Scientist: The target is holo-[acyl-carrier-protein] synthase from Bacillales: MIIGTGIDITELERIEKMVQRQSAFVTRILTKNERERYEKLSSRRKVEFLAGRFAVKEAYSKALGTGIGKDFSFQDIEIMNDERGKPYIVTKQPLDASVHVSISHSAHYAIAQVIIERLSS

The starting antibody Fv, numbered sequentially along each chain, is: VH: QVQLQQSGPRLVRPSQTLSLTCAISGDSITSSVYSWSWIRQSPSRGLEWLGRTNPYYSGGNKYAVSVESRITVNPDTSRNQFTLQLNSVTPEDTALYYCARGFLGDGPIYRIDYWGQGTLVTVSS VL: QSALTQPASVSGSPGQSITISCTGTSSDVGGGYDVHWYQQHPDKAPKVLLYEDDERASGVSSRFSGSKSGNTASLTISGLQAEDQADYHCQSLDSGYDFVFGGGTKLTVL

Predicted starting complex, target first:
């Protein structure tokens, strides 16, 4: 049973400008493990990665219906990739539910969708 | 500074199992950012990726289609090392074998940033 | 063919510029997958030279540059020096996320 959905779209140029204007932006959005990956990417891939992770975390908070801030920070949500490159979410407060993630990029945008699904019992 | 140190026999008989070990220093085999590969090099085939392991992920092992029926790559997290086992070897498996650390970017593994010293393995009667 | 095509050899004189090509298909290089380059001196392991098409690894001279267009990536070495004499390998991923390597190019500095 689907119990939540969220979608977010993020402009790459906006993310690039925020990185340039806010020295703490990257460390606020990305976890330690995510920053390890980020720092080894090219400048082009850094913007795509950061925008994608931002979009997923926003979409996840929308799917929960709570928003980031009160009970979750960006640091409480980590996006990993499996061997095939498929993204999935790891949180400090895991749900008793399946969480599905999809990320897509264009030349100018990152978009993420999150679907939260509870197993029938 | 990461170092990959290889060990194992340099001569293997046809039909037997080739077994090599790669010891990791300066990093942990259990990593969310890196995977651990075996790559071989021969004059006829050039560089050829064989397979990888990553004990951090469920399902973190992957093998090249060309060898998947004969290969196993095993992590040993307690010894911070990983092994190659290649079964039923033939003279065409004679090559210079490297272990390597691969970087996981956004998506699939996409580059190798550290290589072991190489082990020339000869498969012959 | 899933293997990447490189010229078997190239040569140049000190101070010249040379280019090594790496041609794949729409399923790998042309599918938007990054191309990486490795330099291998005789009797040594390869080491990363360029990654993500055009990014230099730490400590790599600005004489080394990369580009990619369509199904082809290129490594350019300007101001050729004797120590550049080595084998050069390109690498990418295919749509199945397997590593694909080029056949390697032997660079001779005359």
């Amino acid at each position: 049973m689907i119990i939540g959905t969220g979608i977010d779209i993020t402009e790459l140029e906006r993310i690039e400008k925020m990185v340039q204007r806010q020295s703490a932006f990257v460390t606020r959005i990305l976890t330690k493990n995510e920053r390890e990956r980020y720092e080894k990417l090219s400048s082009r891939r850094k913007v795509e990665f950061l925008a994608g992770r931002f979009a997923v975390k926003e979409a996840y908070s929308k799917a929960l219906g709570t928003g980031i801030g009160k009970d979750f920070s960006f640091q409480d949500i980590e996006i990993m990739n499996d061997e095939r490159g498929k993204p999935y979410i790891v949180t400090k407060q895991p749900l008793d539910a399946s969480v599905h993630v999809s990320i897509s990029h264009s030349a100018h945008y990152a978009i993420a969708q999150v679907i939260i699904e509870r197993l029938s019992s | 500074q990461v170092q990959l140190q290889q060990s194992g026999p340099r001569l293997v008989r046809p039909s037997q199992t080739l077994s090599l070990t790669c010891a990791i220093s300066g990093d942990s085999i259990t990593s969310s950012v890196y995977s651990w590969s075996w790559i071989r090099q021969s004059p006829s085939r050039g560089l050829e990726w064989l397979g990888r392991t990553n004990p951090y992920y469920s399902g973190g092992n992957k093998y090249a289609v060309s060898v998947e029926s004969r290969i196993t790559v095993n992590p040993d997290t307690s010894r911070n090392q990983f092994t190659l086992q290649l079964n039923s070897v033939t003279p065409e498996d004679t090559a210079l074998y490297y272990c390597a650390r691969g970087f996981l970017g956004d998506g699939p593994i996409y580059r190798i940033d550290y290589w072991g010293q190489g082990t020339l393995v000869t498969v012959s009667s | 063919q899933s293997a990447l095509t490189q010229p078997a050899s190239v040569s140049g004189s000190p101070g010249q510029s040379i280019t090594i090509s790496c041609t794949g298909t729409s399923s790998d290089v042309g599918g938007g997958y990054d191309v990486h380059w490795y330099q291998q001196h005789p009797d040594k392991a390869p080491k990363v030279l360029l990654y993500e098409d055009d990014e230099r690894a730490s400590g790599v001279s600005s004489r080394f540059s990369g580009s990619k267009s369509g199904n082809t990536a290129s490594l350019t070495i300007s101001g050729l020096q004797a120590e550049d004499q080595a084998d050069y390998h390109c690498q990418s991923l295919d749509s199945g996320y397997d590593f694909v390597f080029g056949g390697g190019t032997k660079l001779t500095v005359l």

Colleague: Every structure and outcome here is computed, not measured.

Scientist: How does VH F103->Q + VL E52->F fare against the starting template?

Colleague: Far worse, by prediction. In the template, VH F103 rests against target K40 and L41, and VL E52 hydrogen-bonds to target S42. The candidate has no reliable pose. Losing either the ring or the carboxylate could be responsible.

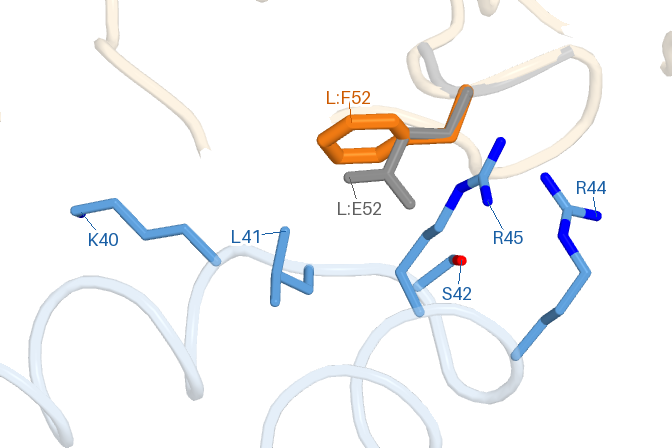
VL E52->F is overlaid on the template's pose near target S42, R44 and R45, with the old side chain gray, the new orange and the target blue. Each close-up shows one of several predicted models, with close polar atoms joined by dashes; only those that persist from model to model count as bonds in the text.

Scientist: Were the binder to carry VH N54->F, how would it fare?

Colleague: Better, the prediction says, so it becomes the template. In CDR-H2, the asparagine has no lasting contact, while phenylalanine grazes target N81, D82 and E83. The benefit may be indirect: VH L104 gains a backbone hydrogen bond to target R37, VH D106 bonds to target N81, and VH Y57 shifts from target M80 to D82.

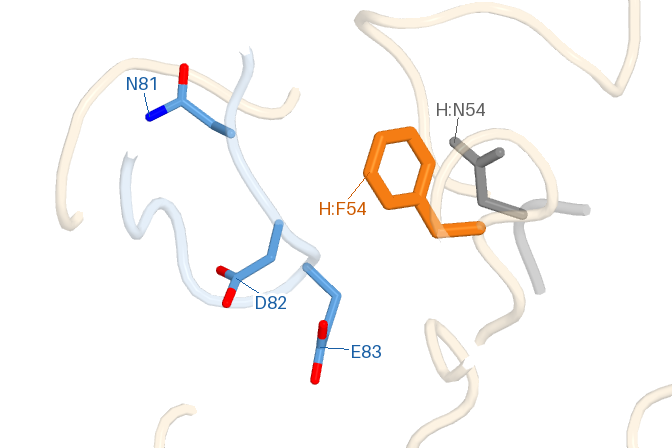
VH N54->F is shown beside target N81, D82 and E83.

Scientist: Which direction does binding move with VH F103->V + VH I109->F?

Colleague: Predicted binding moves sharply downward. In the template's CDR-H3, F103 lies against target R37, K40 and L41, and VH I109 against target R45. No dependable pose emerges. Valine may be too short, or the new ring too bulky.

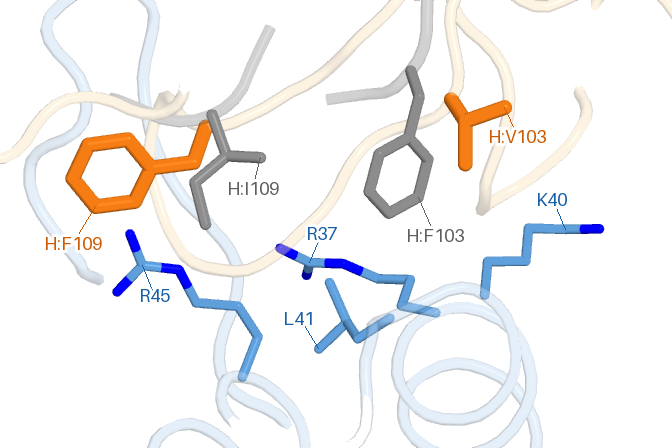
VH F103->V + VH I109->F appears with target R37, K40, L41 and R45.

Scientist: What does VH Y110->R + VL E52->I do to affinity?

Colleague: It greatly lowers predicted affinity. In the template, VH Y110 hydrogen-bonds to the backbone of target E83, while VL E52 bonds to target S42 and forms a salt bridge with target R45. The candidate cannot be placed reliably. Adding a positive charge and removing a negative one probably suits this arginine-rich surface poorly.

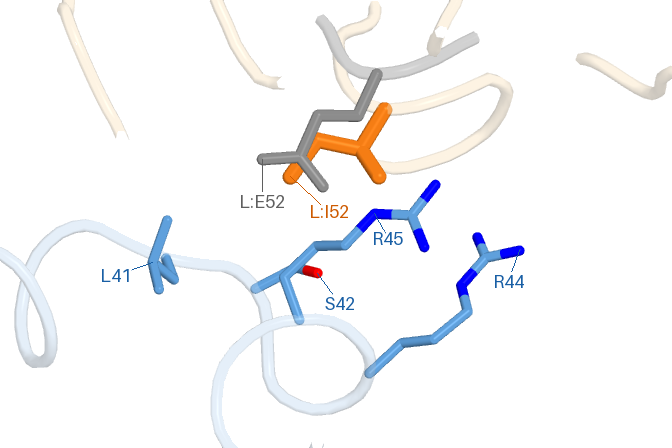
VL E52->I is shown near target L41, S42, R44 and R45.

Scientist: Where does VH Y110->H + VH I112->V land relative to the template?

Colleague: About on par in the prediction, so the template stays. Histidine only brushes target E83, where tyrosine makes a hydrogen bond, which suggests that bond is dispensable. Neither residue at VH 112 steadily touches the target. Elsewhere, VH Y57 gains contact with target E83, and VL E52 settles against target R45.

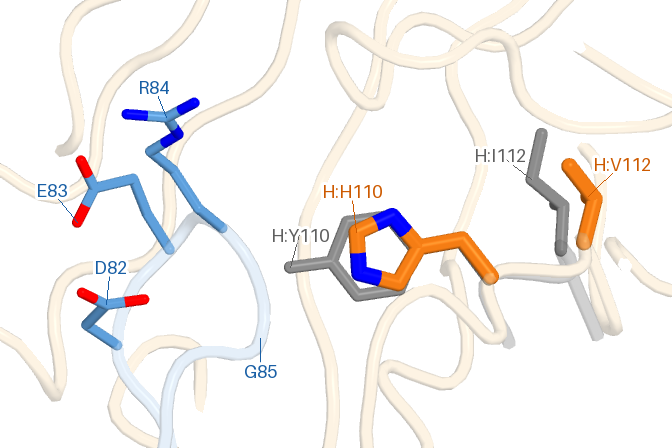
VH Y110->H + VH I112->V appears with target D82, E83, R84 and G85.

Scientist: Does VL E55->N favor or disfavor binding?

Colleague: It is predicted to do neither, and is not kept. This CDR-L2 glutamate leans on target S42, which asparagine only skims. With no salt bridge to lose, its charge seems to matter little.

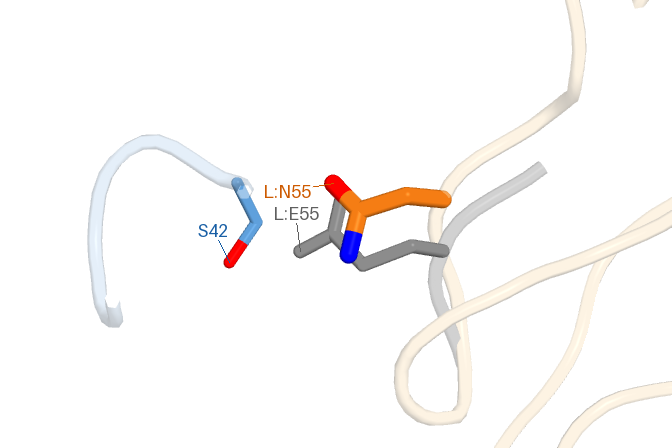
VL E55->N is shown beside target S42.

Scientist: How does VH F103->G + VH I109->F fare?

Colleague: It is predicted to fare far worse, with no trustworthy pose. Glycine removes the side chain covering target R37, K40 and L41, and may loosen CDR-H3. But phenylalanine again replaces the isoleucine next to target R45, so the two effects cannot be separated.

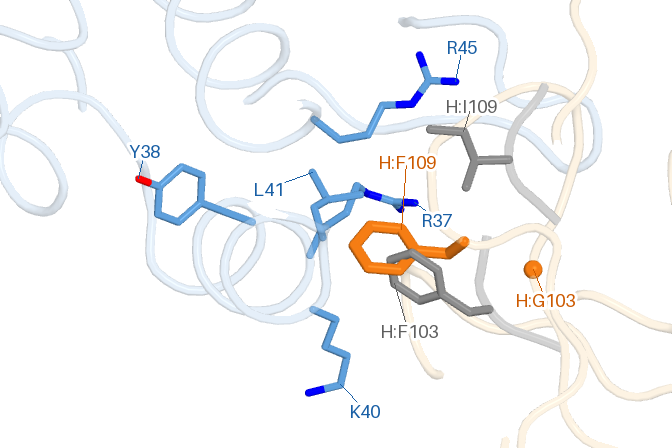
VH F103->G + VH I109->F is overlaid on the template's pose near target R37, K40, L41 and R45.

Scientist: Were the binder to carry VL D34->Q + VL E52->M, how would it compare?

Colleague: It is expected to be far worse. Both template carboxylates, from CDR-L1 and CDR-L2, form salt bridges with target R45, and VL E52 also bonds to target S42. The new pose is uncertain, but neutral side chains cannot supply that charge pairing.

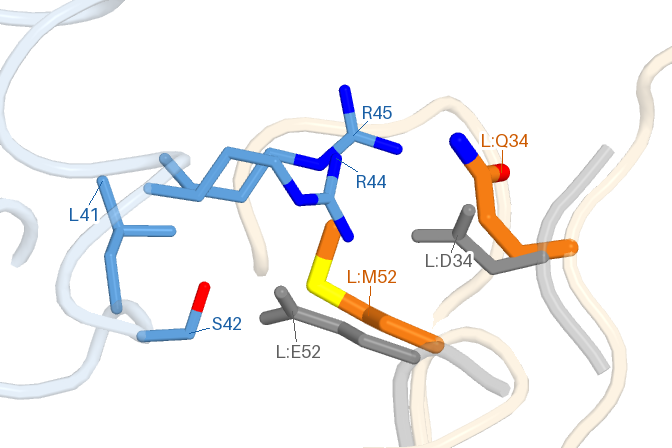
VL D34->Q + VL E52->M is overlaid on the template's pose near target S42, R44 and R45.

Scientist: Which way does binding move with VH G60->A + VH L104->I?

Colleague: Strongly upward in the prediction, and this candidate becomes the template. VH 104 keeps its backbone hydrogen bond to target R37 but stops touching target N81. VH 60 loses a faint contact with target E83, and VH R52 loses its bond to that residue's backbone. These contacts don't explain the gain. Alanine and the beta-branched isoleucine might stiffen their loops, but neither is tested alone.

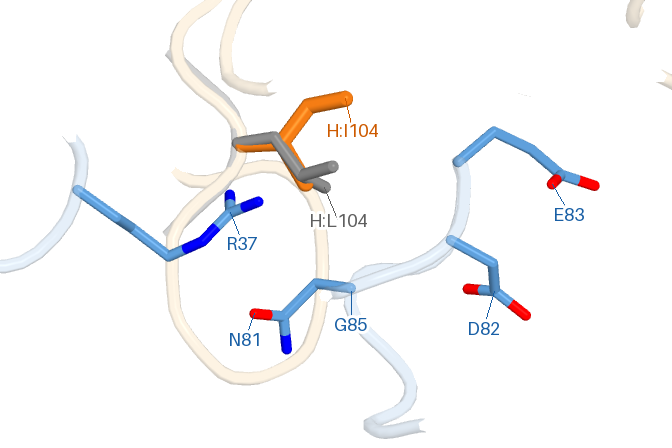
VH L104->I is shown with target R37, N81, D82, E83 and G85.

Scientist: What does VH V33->S + VH F103->M do to affinity?

Colleague: Modelled affinity falls steeply. VH V33, in CDR-H1, sits against target E36 and R37, next to the patch under VH F103. No convincing pose remains. Serine is small and polar, and methionine is flexible, so they may cover this helix less well.

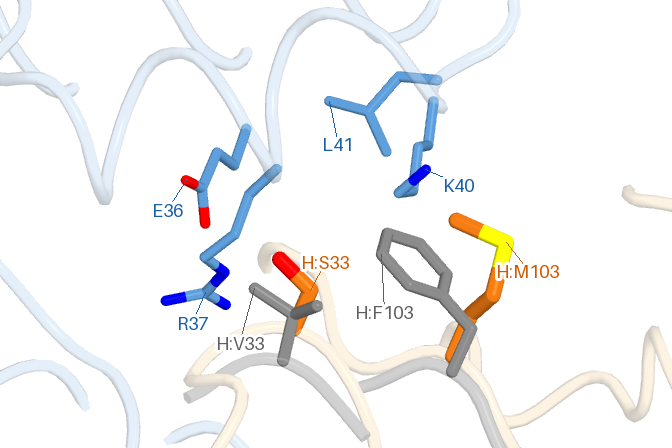
VH V33->S + VH F103->M appears with target E36, R37, K40 and L41.

Scientist: Where does VH S31->R + VH V33->A land?

Colleague: Far below the template, as computed. Arginine forms a salt bridge with target E36, which serine hardly reaches, but alanine trades valine's packing on target E36 and R37 for a glancing touch of R37. Contacts with target M80, N81 and G85 are also lost, although others form at E83 and G85. The new salt bridge apparently cannot compensate.

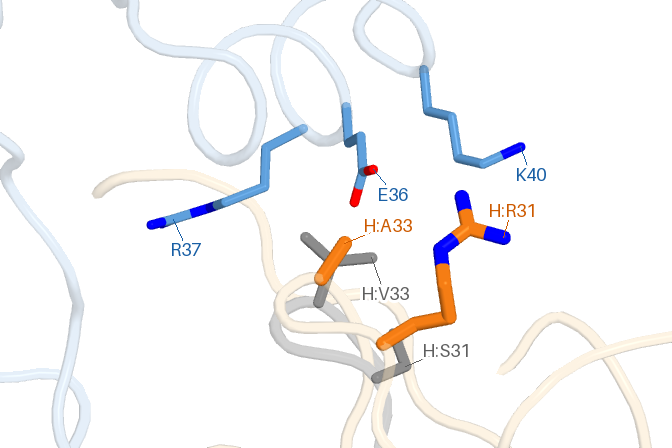
VH S31->R + VH V33->A is shown beside target E36, R37 and K40.

Scientist: Does VH S32->L + VH I104->Y favor or disfavor binding?

Colleague: It strongly disfavors predicted binding. Both template residues hydrogen-bond to target R37 through their backbones, and the candidate has no settled pose. Such bonds need no particular side chain, but larger ones could push the backbone out of position.

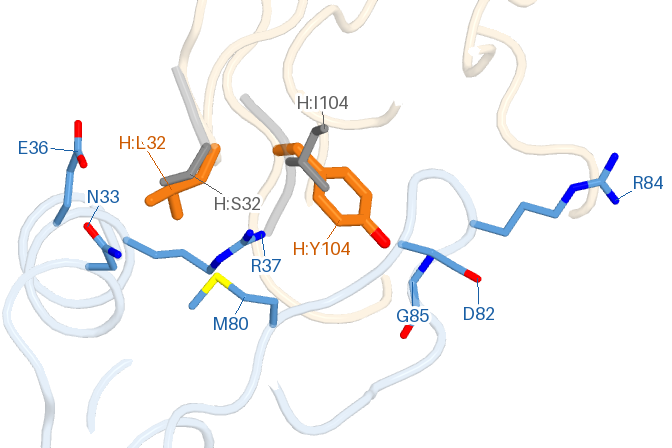
VH S32->L + VH I104->Y appears with target E36, R37, M80 and D82.

Scientist: How does VH G105->D fare against the template?

Colleague: Far worse, according to the prediction. Glycine lightly touches target R37, L41, N81 and G85. Aspartate forms a salt bridge with target R45, as VH D106 now does too, while VL D34 loses its own. VH F103 also leaves target R37, and VH D106 leaves target F49. The added acid seems to compete for an arginine that is already paired, disturbing nearby packing.

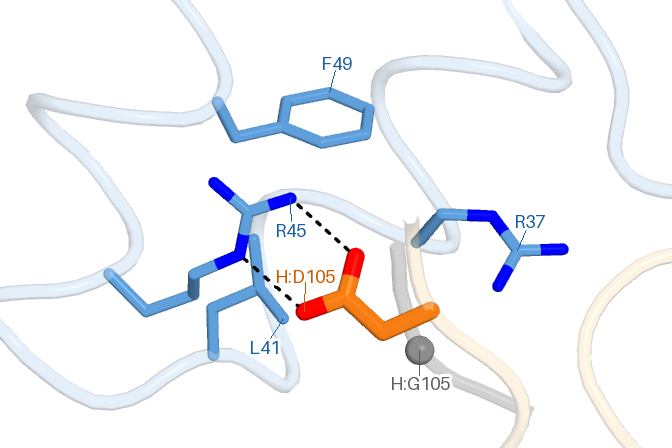
VH G105->D is shown with target R37, L41, R45 and F49.

Scientist: Were the binder to carry VH Y34->D + VH I109->Y, what would you expect?

Colleague: Far weaker predicted binding. VH Y34 lies against target K40, while VH I109 has no stable contact in this template. With no reliable pose, the cause is unclear: aspartate may not replace the ring's packing, or tyrosine may crowd CDR-H3.

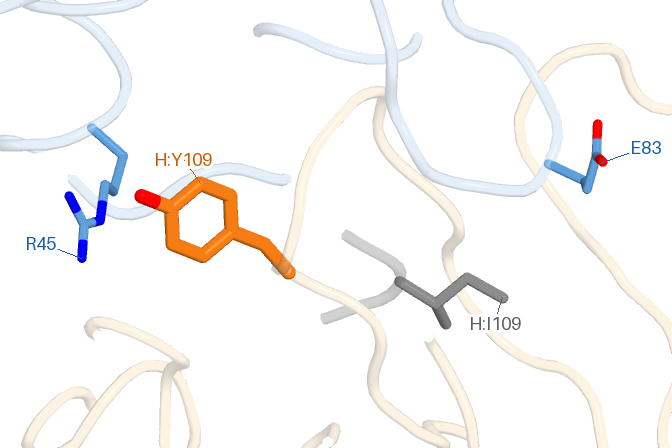
VH I109->Y is overlaid on the template's pose near target R45 and E83.

Scientist: Which direction does binding move with VH Y57->E + VH Y110->H?

Colleague: Upward, by prediction, and both replacements are kept. VH Y57 rests on target D82 and Y88, whereas glutamate just grazes Y88. VH 110 goes from no steady contact to brushing target E83, against which VH I104 now packs. That packing may help, but the contacts offer little explanation, and neither replacement is isolated.

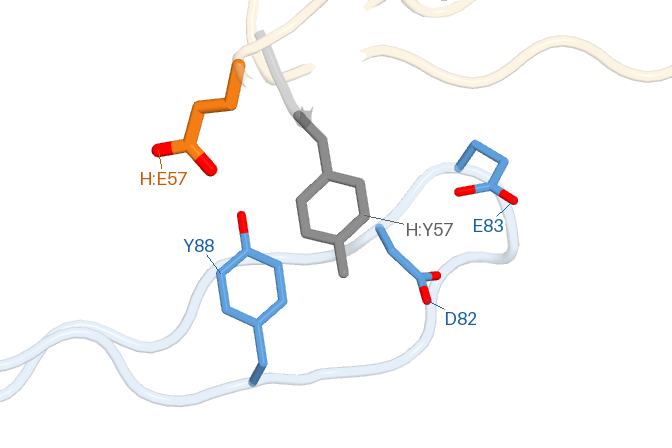
VH Y57->E is shown beside target D82, E83 and Y88.

Scientist: Which candidate is best overall?

Colleague: The one with VH N54->F + Y57->E + G60->A + L104->I + Y110->H. It ranks far above the start, with a confidently predicted interface: VH: QVQLQQSGPRLVRPSQTLSLTCAISGDSITSSVYSWSWIRQSPSRGLEWLGRTFPYESGANKYAVSVESRITVNPDTSRNQFTLQLNSVTPEDTALYYCARGFIGDGPIHRIDYWGQGTLVTVSS VL: QSALTQPASVSGSPGQSITISCTGTSSDVGGGYDVHWYQQHPDKAPKVLLYEDDERASGVSSRFSGSKSGNTASLTISGLQAEDQADYHCQSLDSGYDFVFGGGTKLTVL

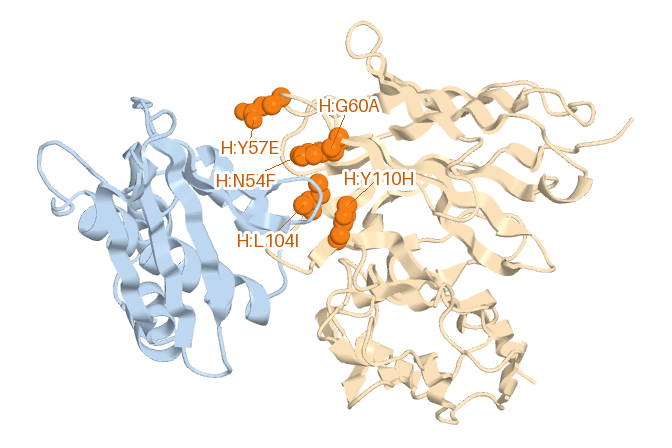
The whole final complex shows the target in pale blue, the binder in pale orange and side chains differing from the start as orange spheres.

Scientist: What does this target want from a binder?

Colleague: The predictions favor hydrophobic and aromatic cover from VH V33, Y34 and F103 over target E36, R37, K40 and L41, with the backbones of VH S32 and I104 bonding to target R37. They also favor well-placed acids: VL D34 and E52 at target R45, VL D53 at target R44, and VH D106 at target R53. Around target D82 and E83, the best design packs nonpolar VH F54, A60 and I104. VL 55 and VH 110 appear more tolerant.

They disfavor aspartate in place of VH G105, and a new salt bridge is no guarantee of a gain. Judging only from paired replacements, they also argue against removing the rings at VH 34 and 103, shrinking VH V33, neutralizing VL D34 or E52, and adding bulk at VH 32, 104 or 109.